# Fitting a helical minibinder to the loops of a Rieske protein

A surface built mostly from loops, with an exposed leucine and prolines set among histidines and acidic side chains, poses a mixed problem: a binder must cover the greasy patches while leaving the polar groups with partners. Here that surface belonged to a Rieske (2Fe-2S) protein from Nitriliruptor, approached by a 92-residue minibinder through its third and fourth helices. All structures and binding effects were computed, not measured.

Target sequence: MRRRSRVAVPPGTLDVAASSAVPRTPPFLEVRVAGTKVLLARRPDGSVVAFPAACPHLGQPLRKAELDGTVVTCRHHRYRYDLGDGSCVWPAGPHDEVLELHEVGEVEGRVWVRPIAARRA

Starting binder: GGGGEEELSPKEIAKKVKEILKSVPEKIRKDMEKKMEIAKKMIKKSSKYYGMFNILLNKMKRSKGSPKKIEWYKKHLVMLISEAAAEYKALQ

Backbone model:
Amino acid sequence: MRRRSRVAVPPGTLDVAASSAVPRTPPFLEVRVAGTKVLLARRPDGSVVAFPAACPHLGQPLRKAELDGTVVTCRHHRYRYDLGDGSCVWPAGPHDEVLELHEVGEVEGRVWVRPIAARRA
Amino acid sequence: GGGGEEELSPKEIAKKVKEILKSVPEKIRKDMEKKMEIAKKMIKKSSKYYGMFNILLNKMKRSKGSPKKIEWYKKHLVMLISEAAAEYKALQ
Repeated sequence: MRRRSRVAVPPGTLDVAASSAVPRTPPFLEVRVAGTKVLLARRPDGSVVAFPAACPHLGQPLRKAELDGTVVTCRHHRYRYDLGDGSCVWPAGPHDEVLELHEVGEVEGRVWVRPIAARRA
Repeated sequence: GGGGEEELSPKEIAKKVKEILKSVPEKIRKDMEKKMEIAKKMIKKSSKYYGMFNILLNKMKRSKGSPKKIEWYKKHLVMLISEAAAEYKALQ
């Protein structure tokens, strides 16, 4: 029986998409994770990455950001983030911008994502 | 409530930006104040610009105690005011 019925995902995670729907190139796949917009993409090694749909800099959308290898570039102010660890690789400077990656995985052709808790005030 | 990020009204944004503009170089201050009057209209019209201003002001608030971060974000504020004013004029 190979219809999509029930898929067991890790506790505290949400089943958000078919694995086959996750793109390697923009536009990235936008899903909702506990009320927050999250983007799904594939790294060059085939692994899924889940990251916020809004650029950490000033909140502009990343769905159509440029992608080169593991590096996404926001089209608005050209901030660049490494999808390997979410670090801001450009610009250098005294800022705290980081693309906070979600825990994500795949099981039986489905993608699961763990929500990120809200930051402290 | 939610506790982290303050969601400012457009009037509160304008008030906070006007106060910050007192600390930009004097030679550009009047120009930036004029542009901010135009940018206020864009903030009311566009959730995009409203969001960017709100986020930037919260980053400046969280950076209290770091002069380098404050100066970094102040430069971005000047740029953002100019962007918003230019975009508003382009839509007219």

Each step made one or more swaps in the parent, the best design up to that point. Swapped residues always belong to the binder.

## Step 1: L56I

L56, on helix 3, rested against target L58. Under L56I, predicted affinity moved downward. Isoleucine still reached L58, so the contacts did not explain the loss; its branched beta carbon may have suited the helix less well.

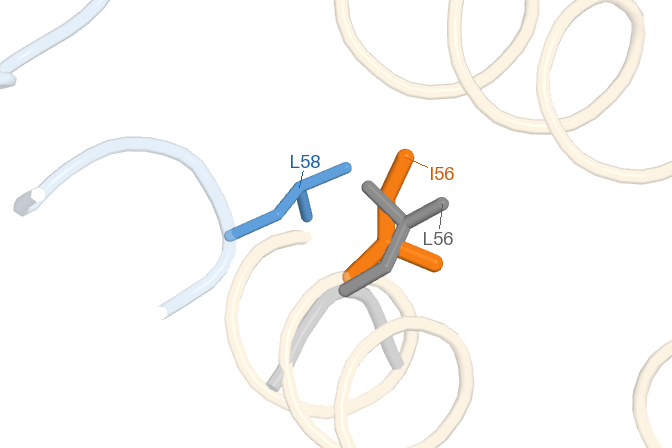
L56I beside target L58, with the old side chain gray, the new one orange and target residues blue, as in all close-ups. Throughout, dashed lines are the polar contacts of just the one model drawn; some don't hold up in repeat predictions, and the text doesn't count them.

## Step 2: K69N, L80F, E83K

On helix 4, K69 lay against target P94 and formed a salt bridge with D96, L80 grazed target L58, and E83 hydrogen-bonded to target H77. In the model, these swaps left the binder far worse at binding. No reliable pose emerged, so the damage could not be assigned to any one swap.

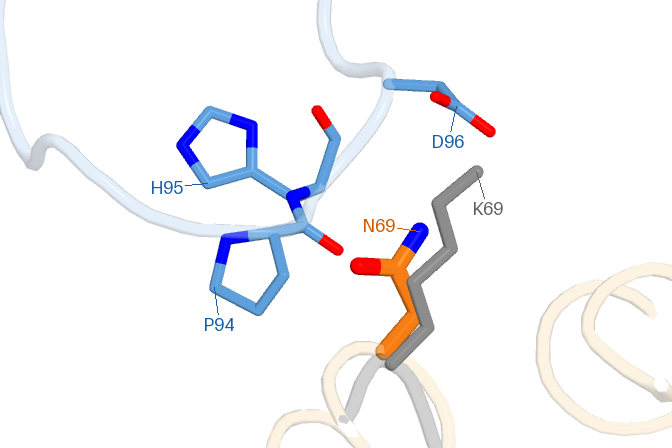
K69N, overlaid on the parent's pose, with target P94, H95 and D96.

## Step 3: K18E, K68E, Y73R

K18, on helix 1, had no lasting target contact. On helix 4, K68 leaned on target P94 and Y73 hydrogen-bonded to target E97. Evaluated together, the swaps helped predicted binding, and this variant became the parent.

E18 stayed off the target, E68 still met P94, and R73 formed a salt bridge with E97. Giving that acid a charged partner was a plausible source of the gain, though no variant isolated it.

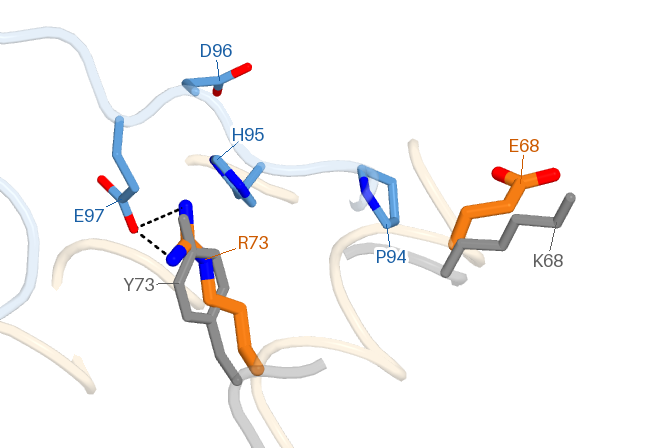
Y73R and K68E with target P94, H95, D96 and E97.

## Step 4: K69S

This swap replaced only the lysine that met target P94 and D96. With K69S applied, modelled binding weakened sharply. Serine hydrogen-bonded to the P94 backbone, and binder K59 gained a bond to the target H57 backbone, but the D96 salt bridge was gone. Lysine's reach and charge apparently mattered more.

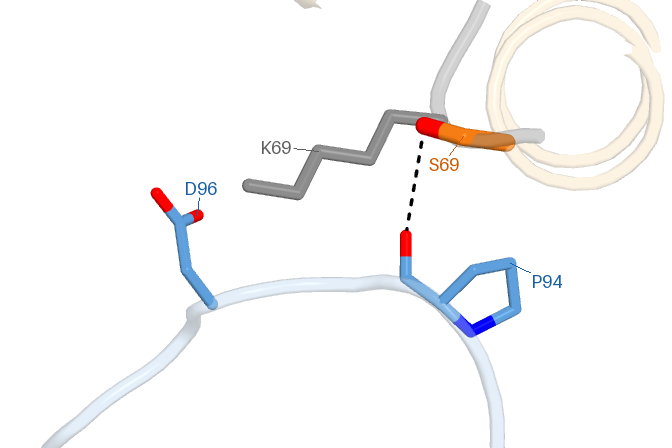
K69S with target P94 and D96.

## Step 5: E5V, K48Q, K69T

E5 sat in a loop with no regular target contact, K48 on helix 3 lay against target Q60, and K69 paired with target D96. What this variant did to predicted binding was reduce it greatly.

V5 only brushed target R120, and Q48 skimmed Q60 and P61. T69 behaved like serine, bonding to the P94 backbone while K59 again picked up H57. Losing the D96 bridge was the likely cause, although the other swaps may have contributed.

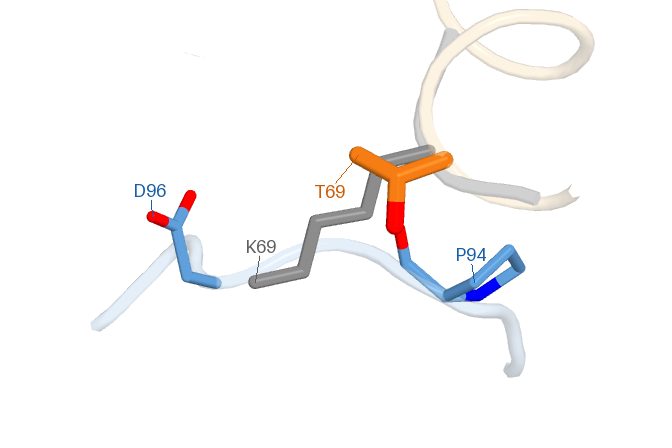
K69T with target P94 and D96.

## Step 6: M52L, I55S, E83Y

On helix 3, M52 covered target L58 and Q60, and I55 also met L58; E83 bonded to target H77. The computed call was that binding was far down. The complex could not be placed with confidence. Thinner hydrophobic cover on L58 and loss of the H77 partner were both possible causes.

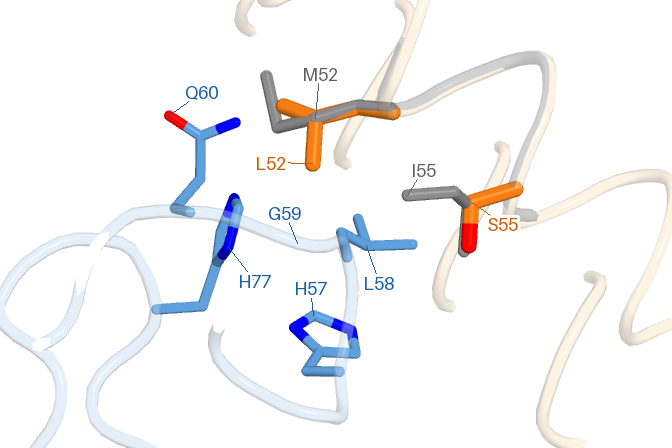
M52L and I55S, overlaid on the parent's pose, with target H57, L58, G59, Q60 and H77.

## Step 7: S63D

S63, on helix 3, made no persistent contact with the target. Under S63D, predicted affinity hardly moved, and the parent was retained. Aspartate also stayed clear of the target, which probably explained the tolerance. Binder M79 lost its contact with target H77 at no evident cost.

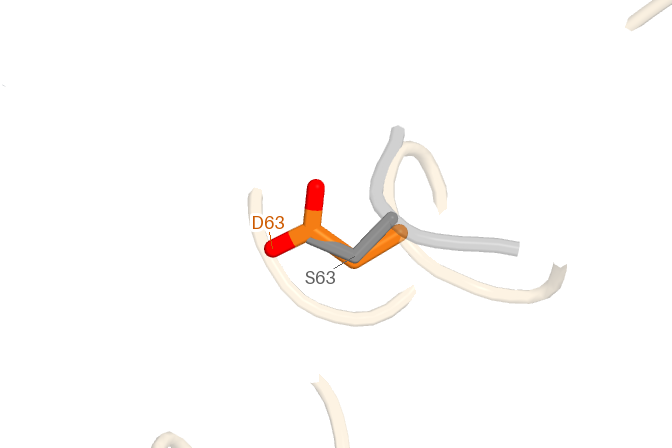
S63D, with no target residue near enough to draw.

## Step 8: K48Q, L56A, E68K

K48, L56 and E68 lay against target Q60, L58 and P94, respectively. In the model, the three swaps left the binder worse at binding.

Q48 kept its Q60 contact and added a hydrogen bond, K68 still met P94, and K59 gained the H57 backbone bond. However, A56 scarcely reached L58, and binder H76 lost its hold on target H57 and its packing on Y79. Those losses may have outweighed the new bonds, but the swaps could not be separated.

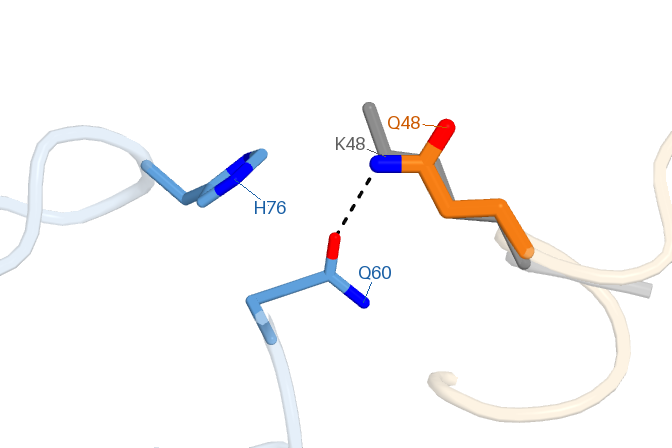
K48Q with target Q60 and H76.

## Step 9: K59Y

K59, on helix 3, hydrogen-bonded to the target P56 backbone, lay against H57 and formed a salt bridge with E97. When evaluated, K59Y hurt predicted binding badly. Tyrosine kept the P56 bond but merely rested on E97, and binder H76 no longer packed against target H57. A neutral ring was apparently a poor substitute for a positive charge here.

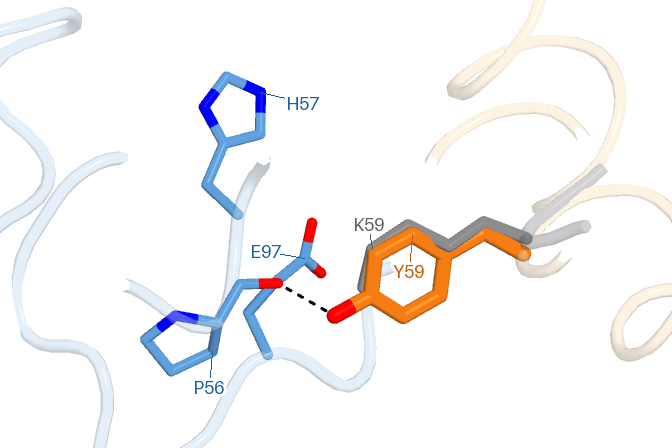
K59Y with target P56, H57 and E97.

## Step 10: E83L

E83 was the hydrogen-bond partner of target H77. With E83L applied, modelled binding weakened greatly. Leucine found no stable contact, and binder H76 lost its packing on target Y79. The histidine seemed to need a polar partner, which a hydrocarbon could not provide.

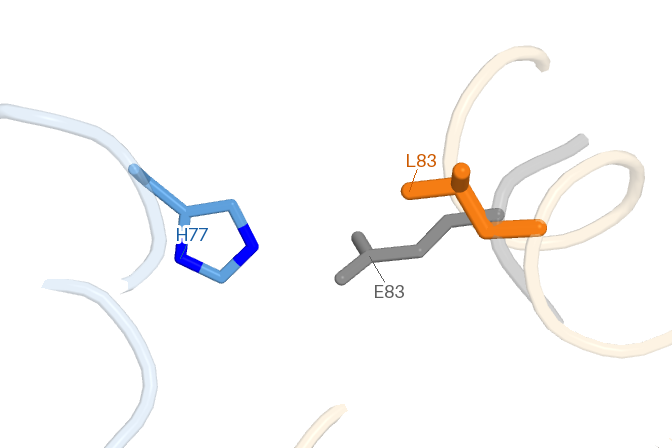
E83L with target H77.

## Step 11: K59M

The lysine that engaged target P56, H57 and E97 was changed to methionine. What K59M did to predicted binding was reduce it steeply. Methionine lay on H57 but made neither the backbone bond nor the salt bridge, and binder H76 again lost its packing on H57. Since methionine roughly matches lysine's shape, both swaps at this position pointed to the charged tip.

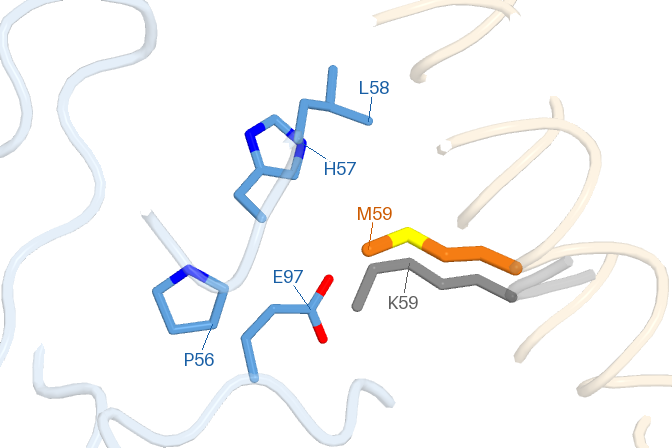
K59M with target P56, H57, L58 and E97.

## Step 12: K48E, E68D, E83N

K48 touched target Q60, E68 touched P94, and E83 bonded to H77. The call from the model was that binding was well down.

E48 traded Q60 for a hydrogen bond to the target's H76, and D68 stayed on P94. N83 made no lasting contact, and binder M79 also left H77. As with leucine, position 83 had lost its bond, a likely contributor; asparagine may have been too short, or lacked the needed charge.

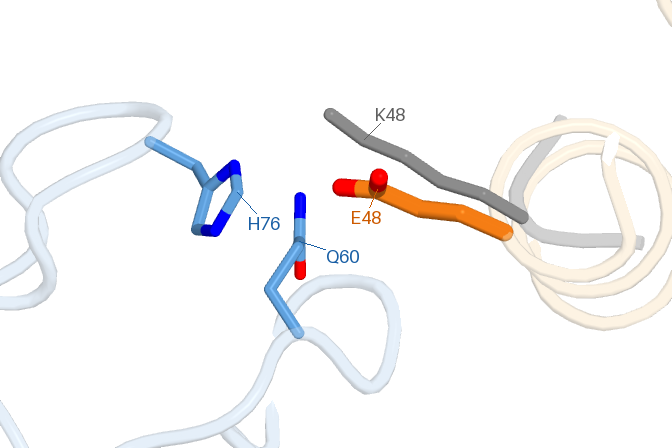
K48E with target Q60 and H76.

## Step 13: H76E

The binder's own H76, on helix 4, packed against and hydrogen-bonded to target H57 and Y79. Under H76E, predicted affinity moved upward, and this variant became the parent.

Glutamate kept both hydrogen bonds, and K59 gained the H57 backbone bond, although that had also appeared in losing variants. A carboxylate was probably the stronger acceptor for the histidine and tyrosine. It sat close to the like-charged target E97, a repulsion that binder K59 and R73 may have softened.

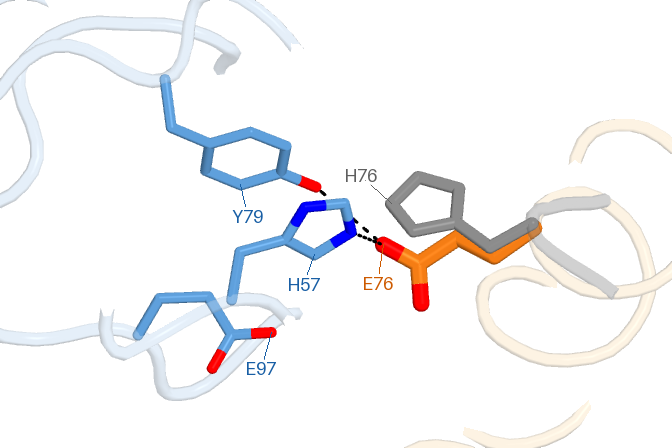
H76E with target H57, Y79 and E97.

## Step 14: E18K, K48F, E76N

E18 was off the interface, K48 lay on target Q60, and E76 bonded to target H57 and Y79. In the model, this combination left the binder much worse at binding.

K18 remained out of contact, and F48 spread over target Q60, P61 and H76. N76 only grazed H57 and Y79. Its lost hydrogen bonds were the likeliest cause, since the longer histidine and glutamate had both made them, but the swap was not tested alone.

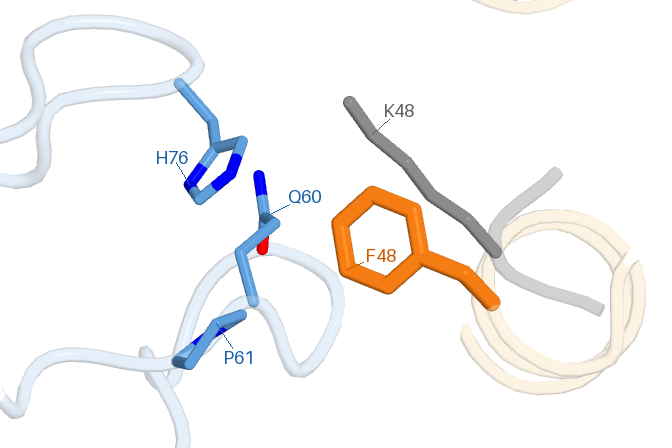
K48F with target Q60, P61 and H76.

## Step 15: K48H, W72M, L80W

K48 met target Q60, and L80 now sat against target L58. W72, on helix 4, lay across target P91, G93, P94 and H95. On evaluation, the swaps hurt predicted binding severely, and no dependable pose was found. Removing the broad indole from that loop, or crowding L58 with a new one, could have been responsible.

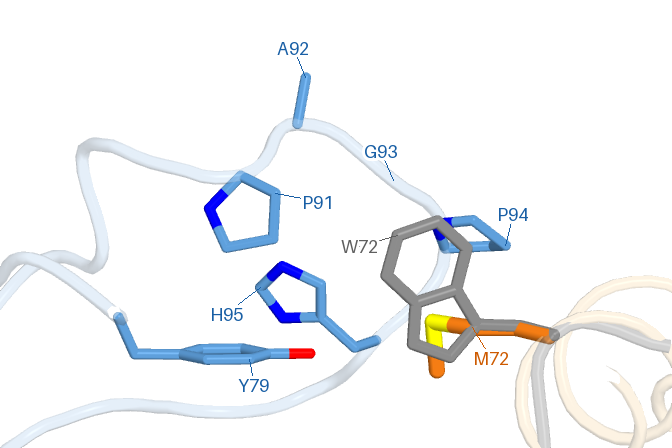
W72M, overlaid on the parent's pose, with target Y79, P91, A92, G93, P94 and H95.

## Step 16: M52R

M52 spanned target L58 and Q60. With M52R applied, modelled binding weakened markedly. Arginine kept only Q60, while binder K48 lost Q60 and L80 lost L58. A charged group at this position seemed to disrupt the hydrophobic cluster around the target leucine.

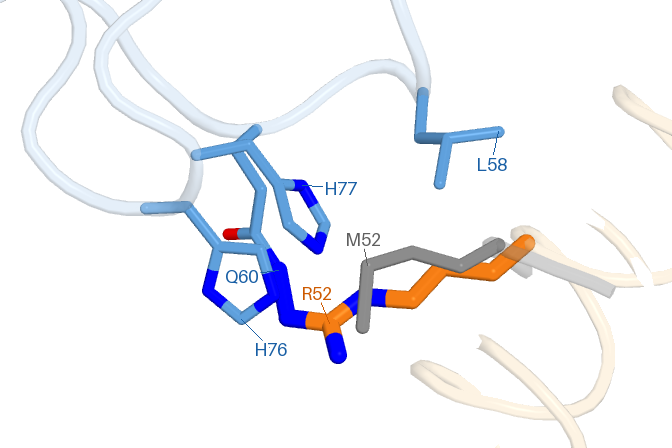
M52R with target L58, Q60, H76 and H77.

## What this target wants from a binder

The best design came from step 13 and carried K18E, K68E, Y73R and H76E. It was predicted to bind far better than the start, with a confidently modelled interface.

Final binder: GGGGEEELSPKEIAKKVEEILKSVPEKIRKDMEKKMEIAKKMIKKSSKYYGMFNILLNKMKRSKGSPEKIEWRKKELVMLISEAAAEYKALQ

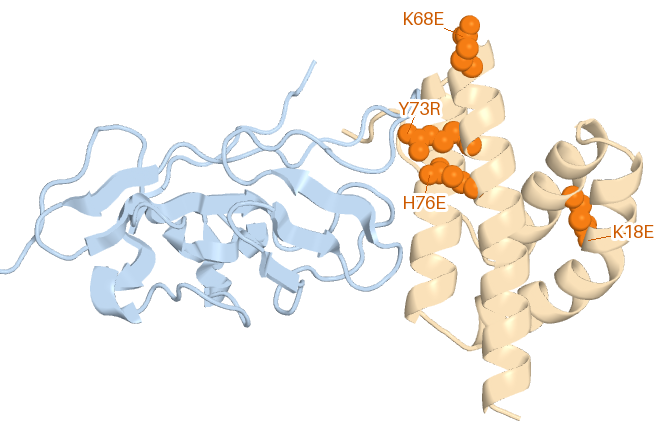
The final complex, with the target pale blue, the binder pale orange and side chains that differ from the start as orange spheres.

The predictions favored hydrophobic cover for target L58, supplied by binder M52, I55, L56 and L80, with even the change from leucine to isoleucine at 56 carrying a cost. Binder W72 covered the target's P91 to H95 loop and K48 lay on Q60, though neither was swapped alone.

Around that packing, the predictions favored long, charged side chains. Binder K69 paired with target D96, while K59 and R73 paired with E97, the arginine's benefit being inferred from a combined step. Glutamate at binder position 76 served target H57 and Y79, and glutamate at 83 served H77.

The predictions argued against neutral replacements for K59 or K69, short or nonpolar residues facing those target histidines, and arginine at 52 beside L58. New backbone hydrogen bonds did not make up for a lost salt bridge.